Designing a nanobody against a Sel1 repeat family protein

The target is a Sel1 repeat family protein from Plectus sambesii, possibly a single domain of it: MYGMGKGVPQSDEEAVKWSRKAAEQGYAEAQFIMGMMYQEGKGVPQSDEEAVKWYKKAAGQGLAEAQANLGVMYQNGQGVPRSDEEAVKWYKKAAGQGLAEAQAYLALINMEKPGDQ

The starting nanobody, numbered sequentially rather than by an antibody scheme: DVQLVESGGGLVQPGGSLRLSCAASGDISSARGMGWYRQAPGKQRELVATIARSGGTAYADSVKGRFTISRDNAKNTVYLQMNSLRPEDTAVYYCNAIATGRSGLLYFYWGQGTLVTVSS

Predicted structure:
């Protein structure tokens, strides 16, 4: 086990530097972290558009947490045009992997949707 | 913030019944729905039942016909009536609430859980 994973970054900027290197190498967890850092403006200027870019990369690799957050971004129109259809698509992927939060949300919105009635 | 406190768990024989309660407190006004989940040892947490603000309900297939979720809005409390209990219903049961924040983000609140043991 290498020692970089045990250290605490000296600043948000250092944390972004390390996460970006790993994210650019294609590590999905690092891509998810980059998305969150942009969404919160930690170590980088806040940007929903950049957050969505990184979440899409991690979600495309199947990371359930990124798929759920991408669903939230589409539901709210944050960094992308609002789309319930896209939001549900991404929530379904996360729920299919057993993410309880996505399963809860899908169950709830299905009950709020008009039925065949 | 929203706080959720579960109660009503315990030891029961197969075929018995239990009623779980989940009392919600804090700023619950933005809640869209509440529900019950369970997690058996070594398993992933799974949906049991959920109830929307509008009163609509949904159940996992494994509990349909045996469990009933209900809501008392005056008390901010959600109930799970569990009948015809089976050993496979043994789990920690968690209450959940889903709320919408100012930016439209979803917030998920979880209770600490209440243990239900169905022993043969």

Every structure and binding effect described here was inferred by computation, and none was measured.

Round 1. Two substitutions were made in the starting nanobody, T to P at position 57 in CDR2 and G to D at position 104 in CDR3, and together they were predicted to be damaging. Neither version had a reliable placement on the target, so no contacts could explain the difference. In general, proline restricts the backbone and replacing glycine removes flexibility, but the effect of each here was unknown. The starting design remained the running best.

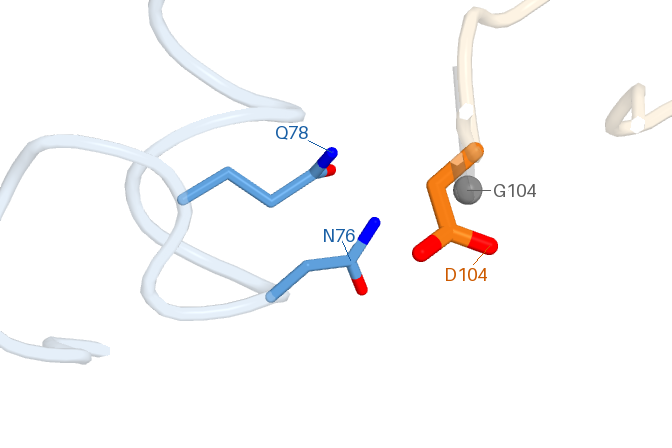
G to D at binder position 104 near target N76 and Q78, with the old binder laid onto the new pose, the old side chain in gray, the new one in orange and target residues in blue. In every panel, a dashed line is a polar contact in that particular model; a bond that most other predictions lack is treated as absent in the text.

Round 2. S to N at position 54 in CDR2 was predicted to be tolerated, with essentially no change from the running best. One small polar side chain replaced another, and the binding geometry stayed uncertain. The substitution was not carried forward.

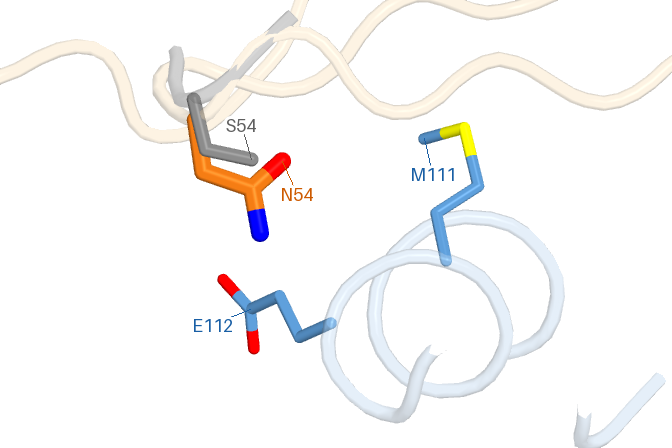
S to N at binder position 54 near target M111 and E112, with the old binder laid onto the new pose.

Round 3. In CDR3, G to R at position 104 was combined with L to G at position 105. The pair was predicted to be damaging. It added a long, charged side chain and removed the hydrophobic one next door, but without a dependable model of the complex, neither could be tied to a lost interaction. Both were dropped.

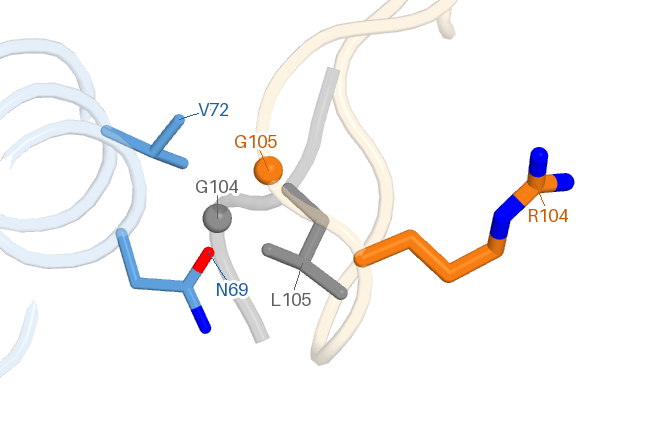
G to R at binder position 104 and L to G at 105 near target N69 and V72, with the old binder laid onto the new pose.

Round 4. Each CDR received a substitution: R to G at position 32, T to K at position 57 and N to S at position 96. This combination was predicted to be damaging and was discarded. In effect, it moved a positive charge from CDR1 to CDR2 and shortened a polar residue at the base of CDR3. The nanobody still had no settled position from which to read a cause.

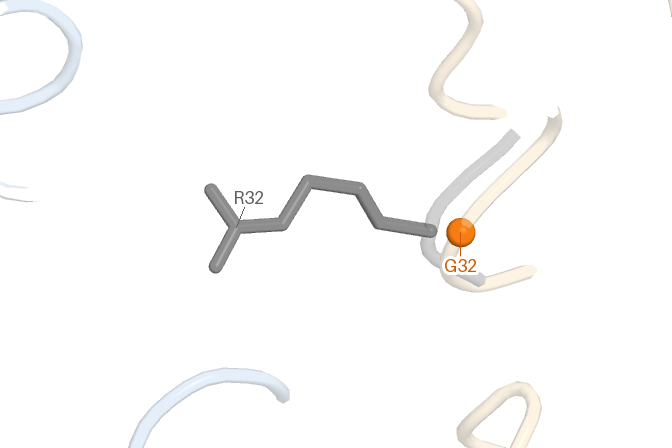
R to G at binder position 32, with the old binder laid onto the new pose and no target residue close enough to be drawn.

Round 5. G to R at position 33 in CDR1, A to L at position 52 in CDR2 and L to M at position 106 in CDR3 were together predicted to be damaging. The first two put large side chains where there had been little or none, which can crowd a loop. That remained a guess, since the docking was unresolved, and the running best was unchanged.

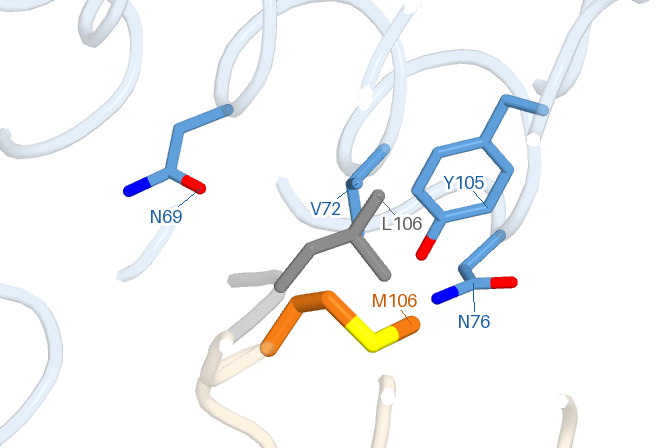
L to M at binder position 106 near target N69, V72, N76 and Y105, with the old binder laid onto the new pose.

Round 6. Pairing R to T at position 32 in CDR1 with G to D at position 56 in CDR2 was predicted to be damaging. Both made the nanobody more negative, which might be unhelpful against a target rich in glutamate, although no trustworthy contacts supported that reading. Neither was kept.

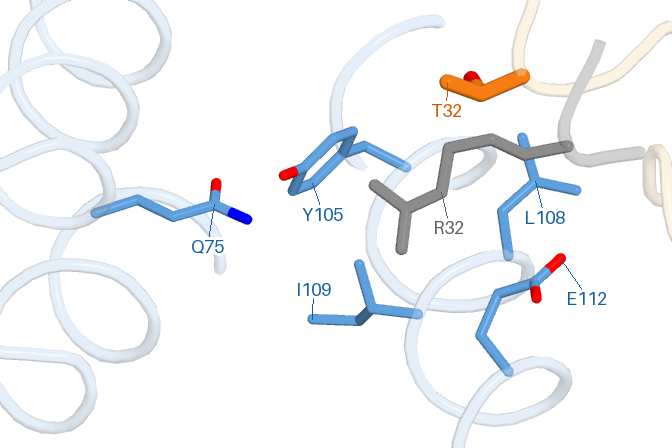
R to T at binder position 32, shown with target Q75, Y105, L108, I109 and E112.

Round 7. The substitutions were all in CDR2: I to F at position 51, A to T at position 52 and A to L at position 58. As a set they were predicted to be damaging. Each enlarged a side chain, yet the extra bulk produced no well-defined complex, and the starting design stayed in place.

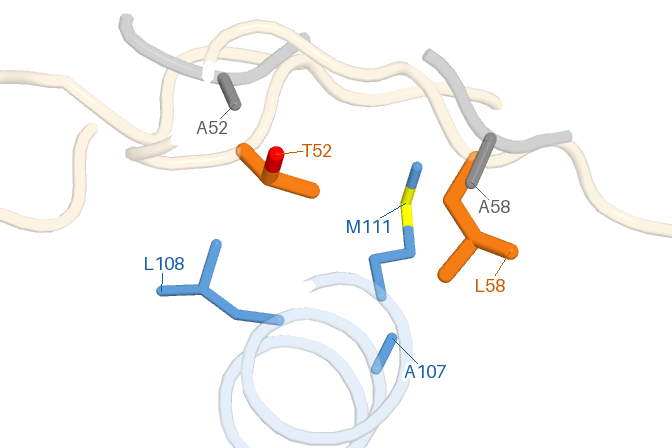
A to T at binder position 52 and A to L at 58 near target A107, L108 and M111, with the old binder laid onto the new pose.

Round 8. A to P at position 52 and T to M at position 57, both in CDR2, were predicted to be damaging in combination. Proline cannot donate a backbone hydrogen bond and may have disturbed the strand leading into the loop, but the model was too uncertain to show a cause. The pair was set aside.

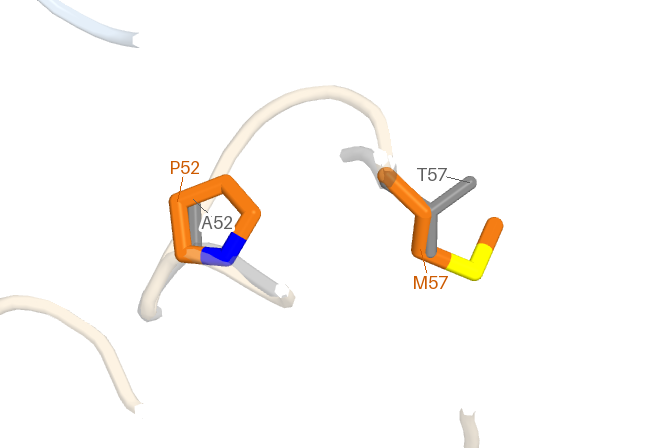
A to P at binder position 52 and T to M at 57, with the old binder laid onto the new pose and no target residue close enough to be drawn.

Round 9. R to D at position 32 in CDR1, made alongside S to A at position 103 in CDR3, was predicted to be damaging, and again no reliable binding mode emerged. Designs with G, T or D in place of binder R32 had now all fared worse. That hinted at a useful arginine, though each of them carried other substitutions too. The running best kept R32 and S103.

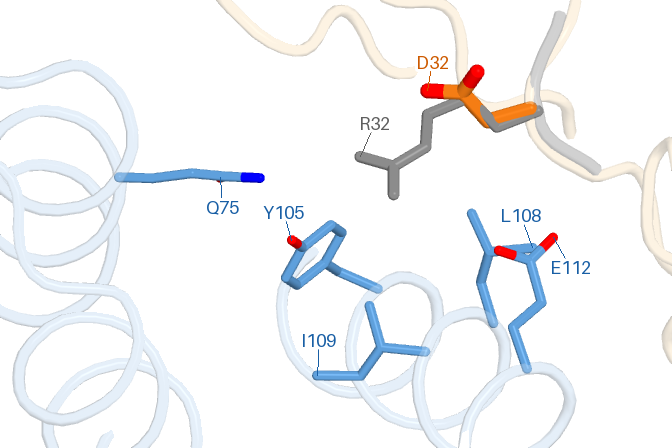
R to D at binder position 32, shown with target Q75, Y105, L108, I109 and E112.

Round 10. I to K at position 51 in CDR2 came with I to V at position 98 and G to S at position 104 in CDR3. The three were predicted to be damaging and were not retained. Position 51 usually points into a nanobody's core, where lysine would fit poorly, but with the complex still undefined, no single substitution could be blamed.

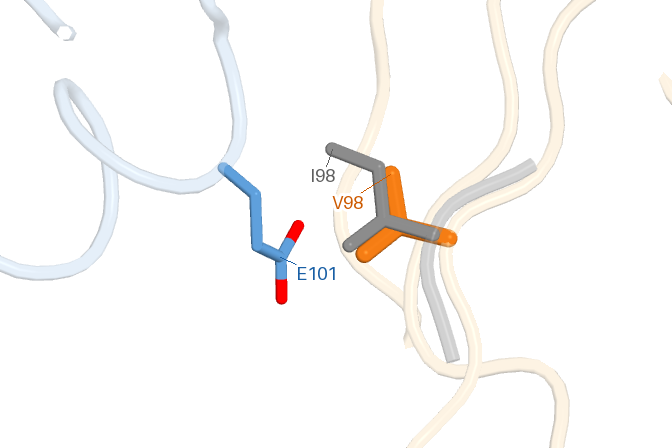
I to V at binder position 98 near target E101, with the old binder laid onto the new pose.

Round 11. A to E at position 58 in CDR2 and F to V at position 108 in CDR3 were together predicted to be advantageous. For the first time, the nanobody took up a well-defined position on the target. Binder E58 lay against target M111, presumably using the nonpolar part of its side chain, while binder V108 rested on target E101 and Y105. A compact valine may have let CDR3 sit closer to that helix than phenylalanine did. There were no reliable earlier contacts for comparison, however, and the credit could not be divided. Both substitutions entered the new running best.

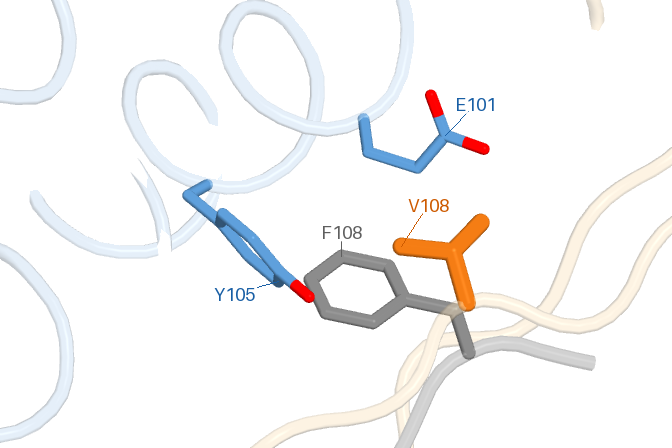
F to V at binder position 108, shown with target E101 and Y105.

Round 12. On that background, L to F at position 105 in CDR3 was predicted to be strongly advantageous. The leucine had touched target Q39 and V72. Phenylalanine kept those contacts and extended to target N69 and M73, and elsewhere the backbone of binder framework residue R45 gained a hydrogen bond to target Q103. The likely explanation was a better fit: a broad, flat ring could cover more of this partly hydrophobic patch between helices than a branched leucine. Because the substitution came alone, the gain could be assigned to it, and F105 joined the running best.

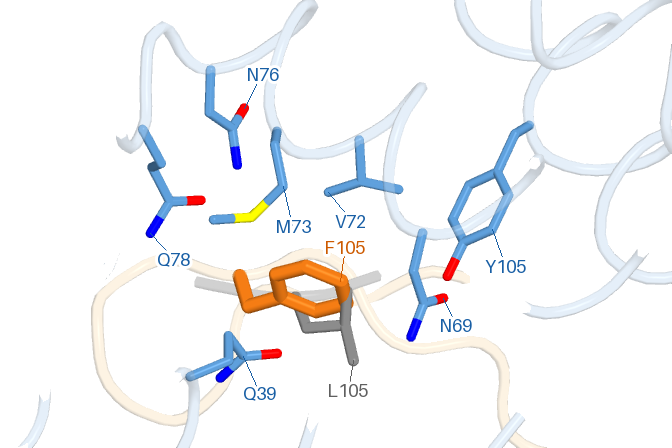
L to F at binder position 105, shown with target Q39, N69, V72, M73, N76, Q78 and Y105.

Round 13. Within CDR3, I to N at position 98 and L to I at position 106 were predicted to be severely damaging as a pair. Binder I98 had nestled against target A104, Y105 and L108, and the backbone of binder L106 had hydrogen-bonded to target Y105. Afterwards the nanobody could no longer be placed with confidence. A polar asparagine was probably a poor match for that hydrophobic helix face, though isoleucine's branch close to the backbone might also have disturbed the loop at 106. The running best retained I98 and L106.

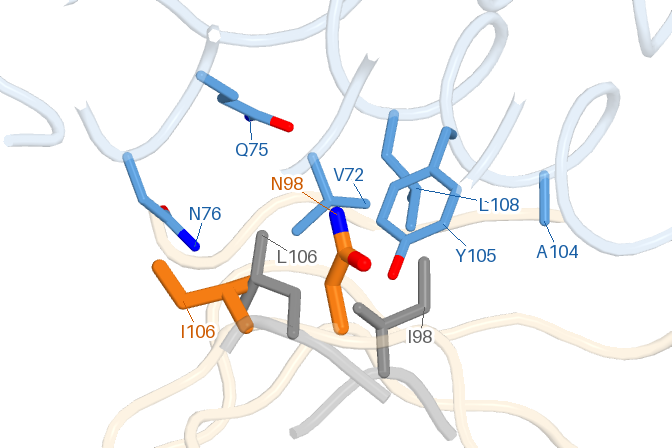
I to N at binder position 98 and L to I at 106, shown with target V72, Q75, N76, A104, Y105 and L108.

Round 14. Made alone, L to R at position 106 in CDR3 was predicted to be damaging. Arginine preserved the backbone hydrogen bond to target Y105, added packing against target V72 and Q75, and formed a hydrogen bond to target N76. Meanwhile, binder R32 lost its contact with target L108. That loss, or the cost of partly burying a charge, may have outweighed the additions, but the contacts did not settle it. A residue that touched more of the target had not made a better design, and leucine stayed.

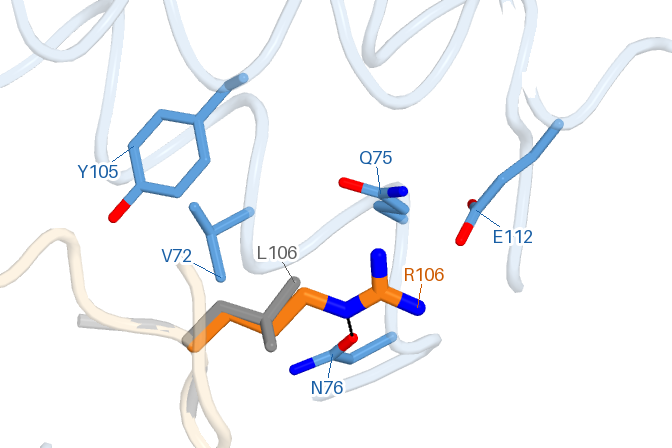
L to R at binder position 106, shown with target V72, Q75, N76, Y105 and E112.

Round 15. A to I at position 31 in CDR1, G to N at position 56 in CDR2 and G to S at position 104 in CDR3 were jointly predicted to be advantageous. Position 31 had no persistent target contact before or after. Binder G56 had only grazed target M111, whereas N56 packed against it and hydrogen-bonded to its backbone, a job well suited to a short amide. Binder S104 kept the backbone hydrogen bond that glycine had made to target N76. Nearby, binder R102 gained packing on target E40, binder S103 a hydrogen bond to the backbone of target Q39, and binder L106 a contact with target V72.

Serine may have steadied CDR3 while asparagine secured CDR2, but none of the substitutions was isolated. S104 had also appeared in the unfavorable round 10, with different partners and on the starting background. All three were carried into the running best.

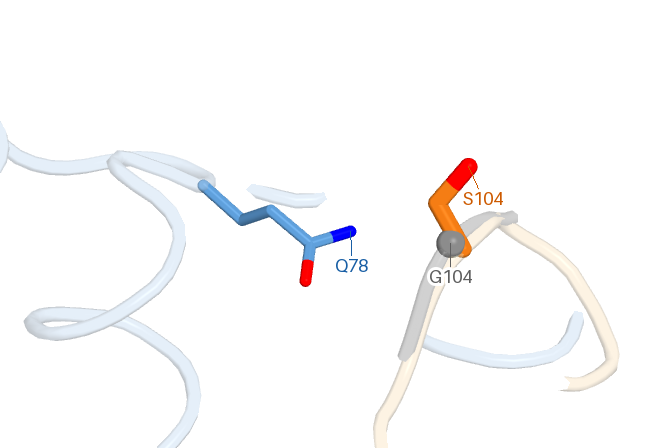
G to S at binder position 104, shown with target Q78.

Round 16. F to L at position 105 restored the original CDR3 residue and was predicted to be severely damaging. Leucine held on to target Q39 but gave up target N69, V72 and M73. The effects spread along the loop: binder R102 lost both its packing and its hydrogen bond with target E40, and binder Y107 lost its hydrogen bond to target Q39. New packing between binder L106 and target Y105 did not compensate. Together with round 12, this suggested that the ring both filled its own site and positioned its neighbors, so the running best kept F105.

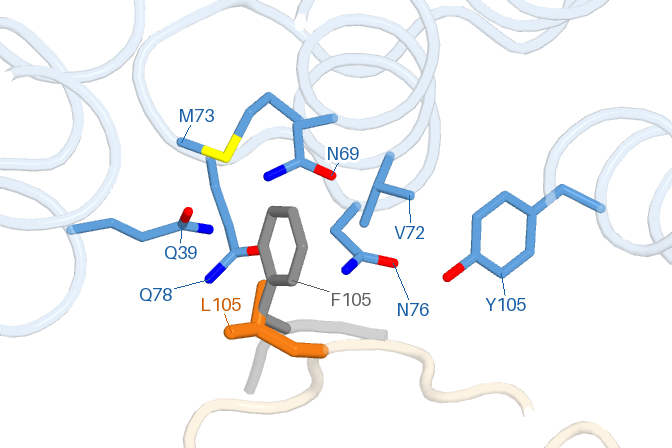
F to L at binder position 105, shown with target Q39, N69, V72, M73, N76, Q78 and Y105.

Round 17. G to A at position 33 in CDR1 was combined with A to Y at position 99 and Y to P at position 107 in CDR3, and the set was predicted to be severely damaging. Binder G33 had brushed target L108, and alanine added only a faint touch on target M111. Position 99 had no lasting target contact with either side chain. Binder Y107 had hydrogen-bonded to target Q39 and E40 and packed against E40, none of which proline maintained. Binder R102 also lost its hold on target E40, and binder S103 its hydrogen bond to the backbone of target Q39. Replacing the tyrosine's ring and hydroxyl with a rigid proline was the most plausible cause, although it was not tested alone. None of the three was kept.

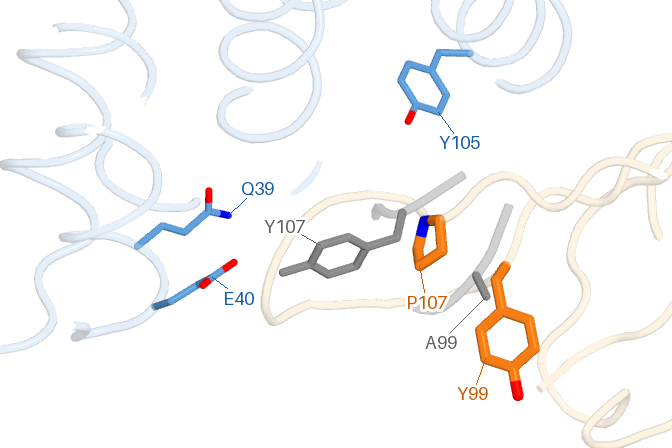
A to Y at binder position 99 and Y to P at 107, shown with target Q39, E40 and Y105.

The best design overall came from round 15. It carried I31, N56, E58, S104, F105 and V108, had a confidently modelled interface, and was predicted to be far better than the start.

Its sequence: DVQLVESGGGLVQPGGSLRLSCAASGDISSIRGMGWYRQAPGKQRELVATIARSGNTEYADSVKGRFTISRDNAKNTVYLQMNSLRPEDTAVYYCNAIATGRSSFLYVYWGQGTLVTVSS

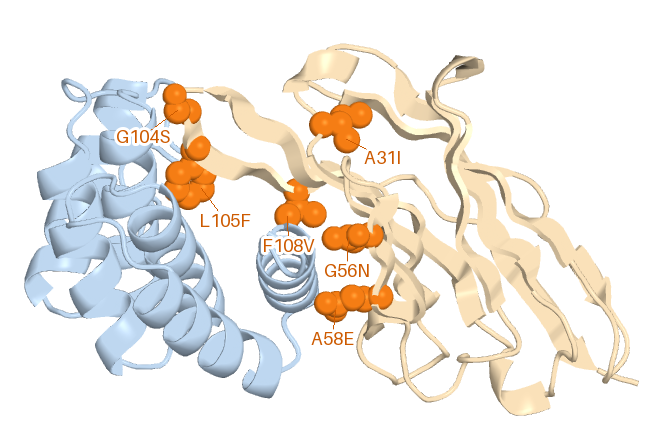
The whole final complex, with the target in pale blue, the binder in pale orange and side chains that differ from the start as orange spheres.

The predictions favored a binder anchored through CDR3. The clearest preference was for an aromatic ring at binder position 105, covering target Q39, N69, V72 and M73. The neighboring helix suited medium-sized hydrophobic residues, with binder I98 on target A104, Y105 and L108, and binder V108 on target E101 and Y105. Around these, the models favored polar partners: binder R102, S103 and Y107 at target Q39 and E40, and the CDR3 backbone bonding to target N76, Q78 and Y105.

The other loops and the framework completed the modelled interface. Binder R32 packed on target L108 and formed a salt bridge with E112. Small or polar side chains at binder T50, A52, N56 and E58 surrounded target M111, while framework residues Y37, R45, L47 and W110 met the stretch from target A100 to A104.

On single-substitution evidence, the predictions argued against leucine at binder position 105 and arginine at 106. More tentatively, since these came with other substitutions, they disfavored removing R32, putting a polar residue at 98 and replacing Y107 with proline.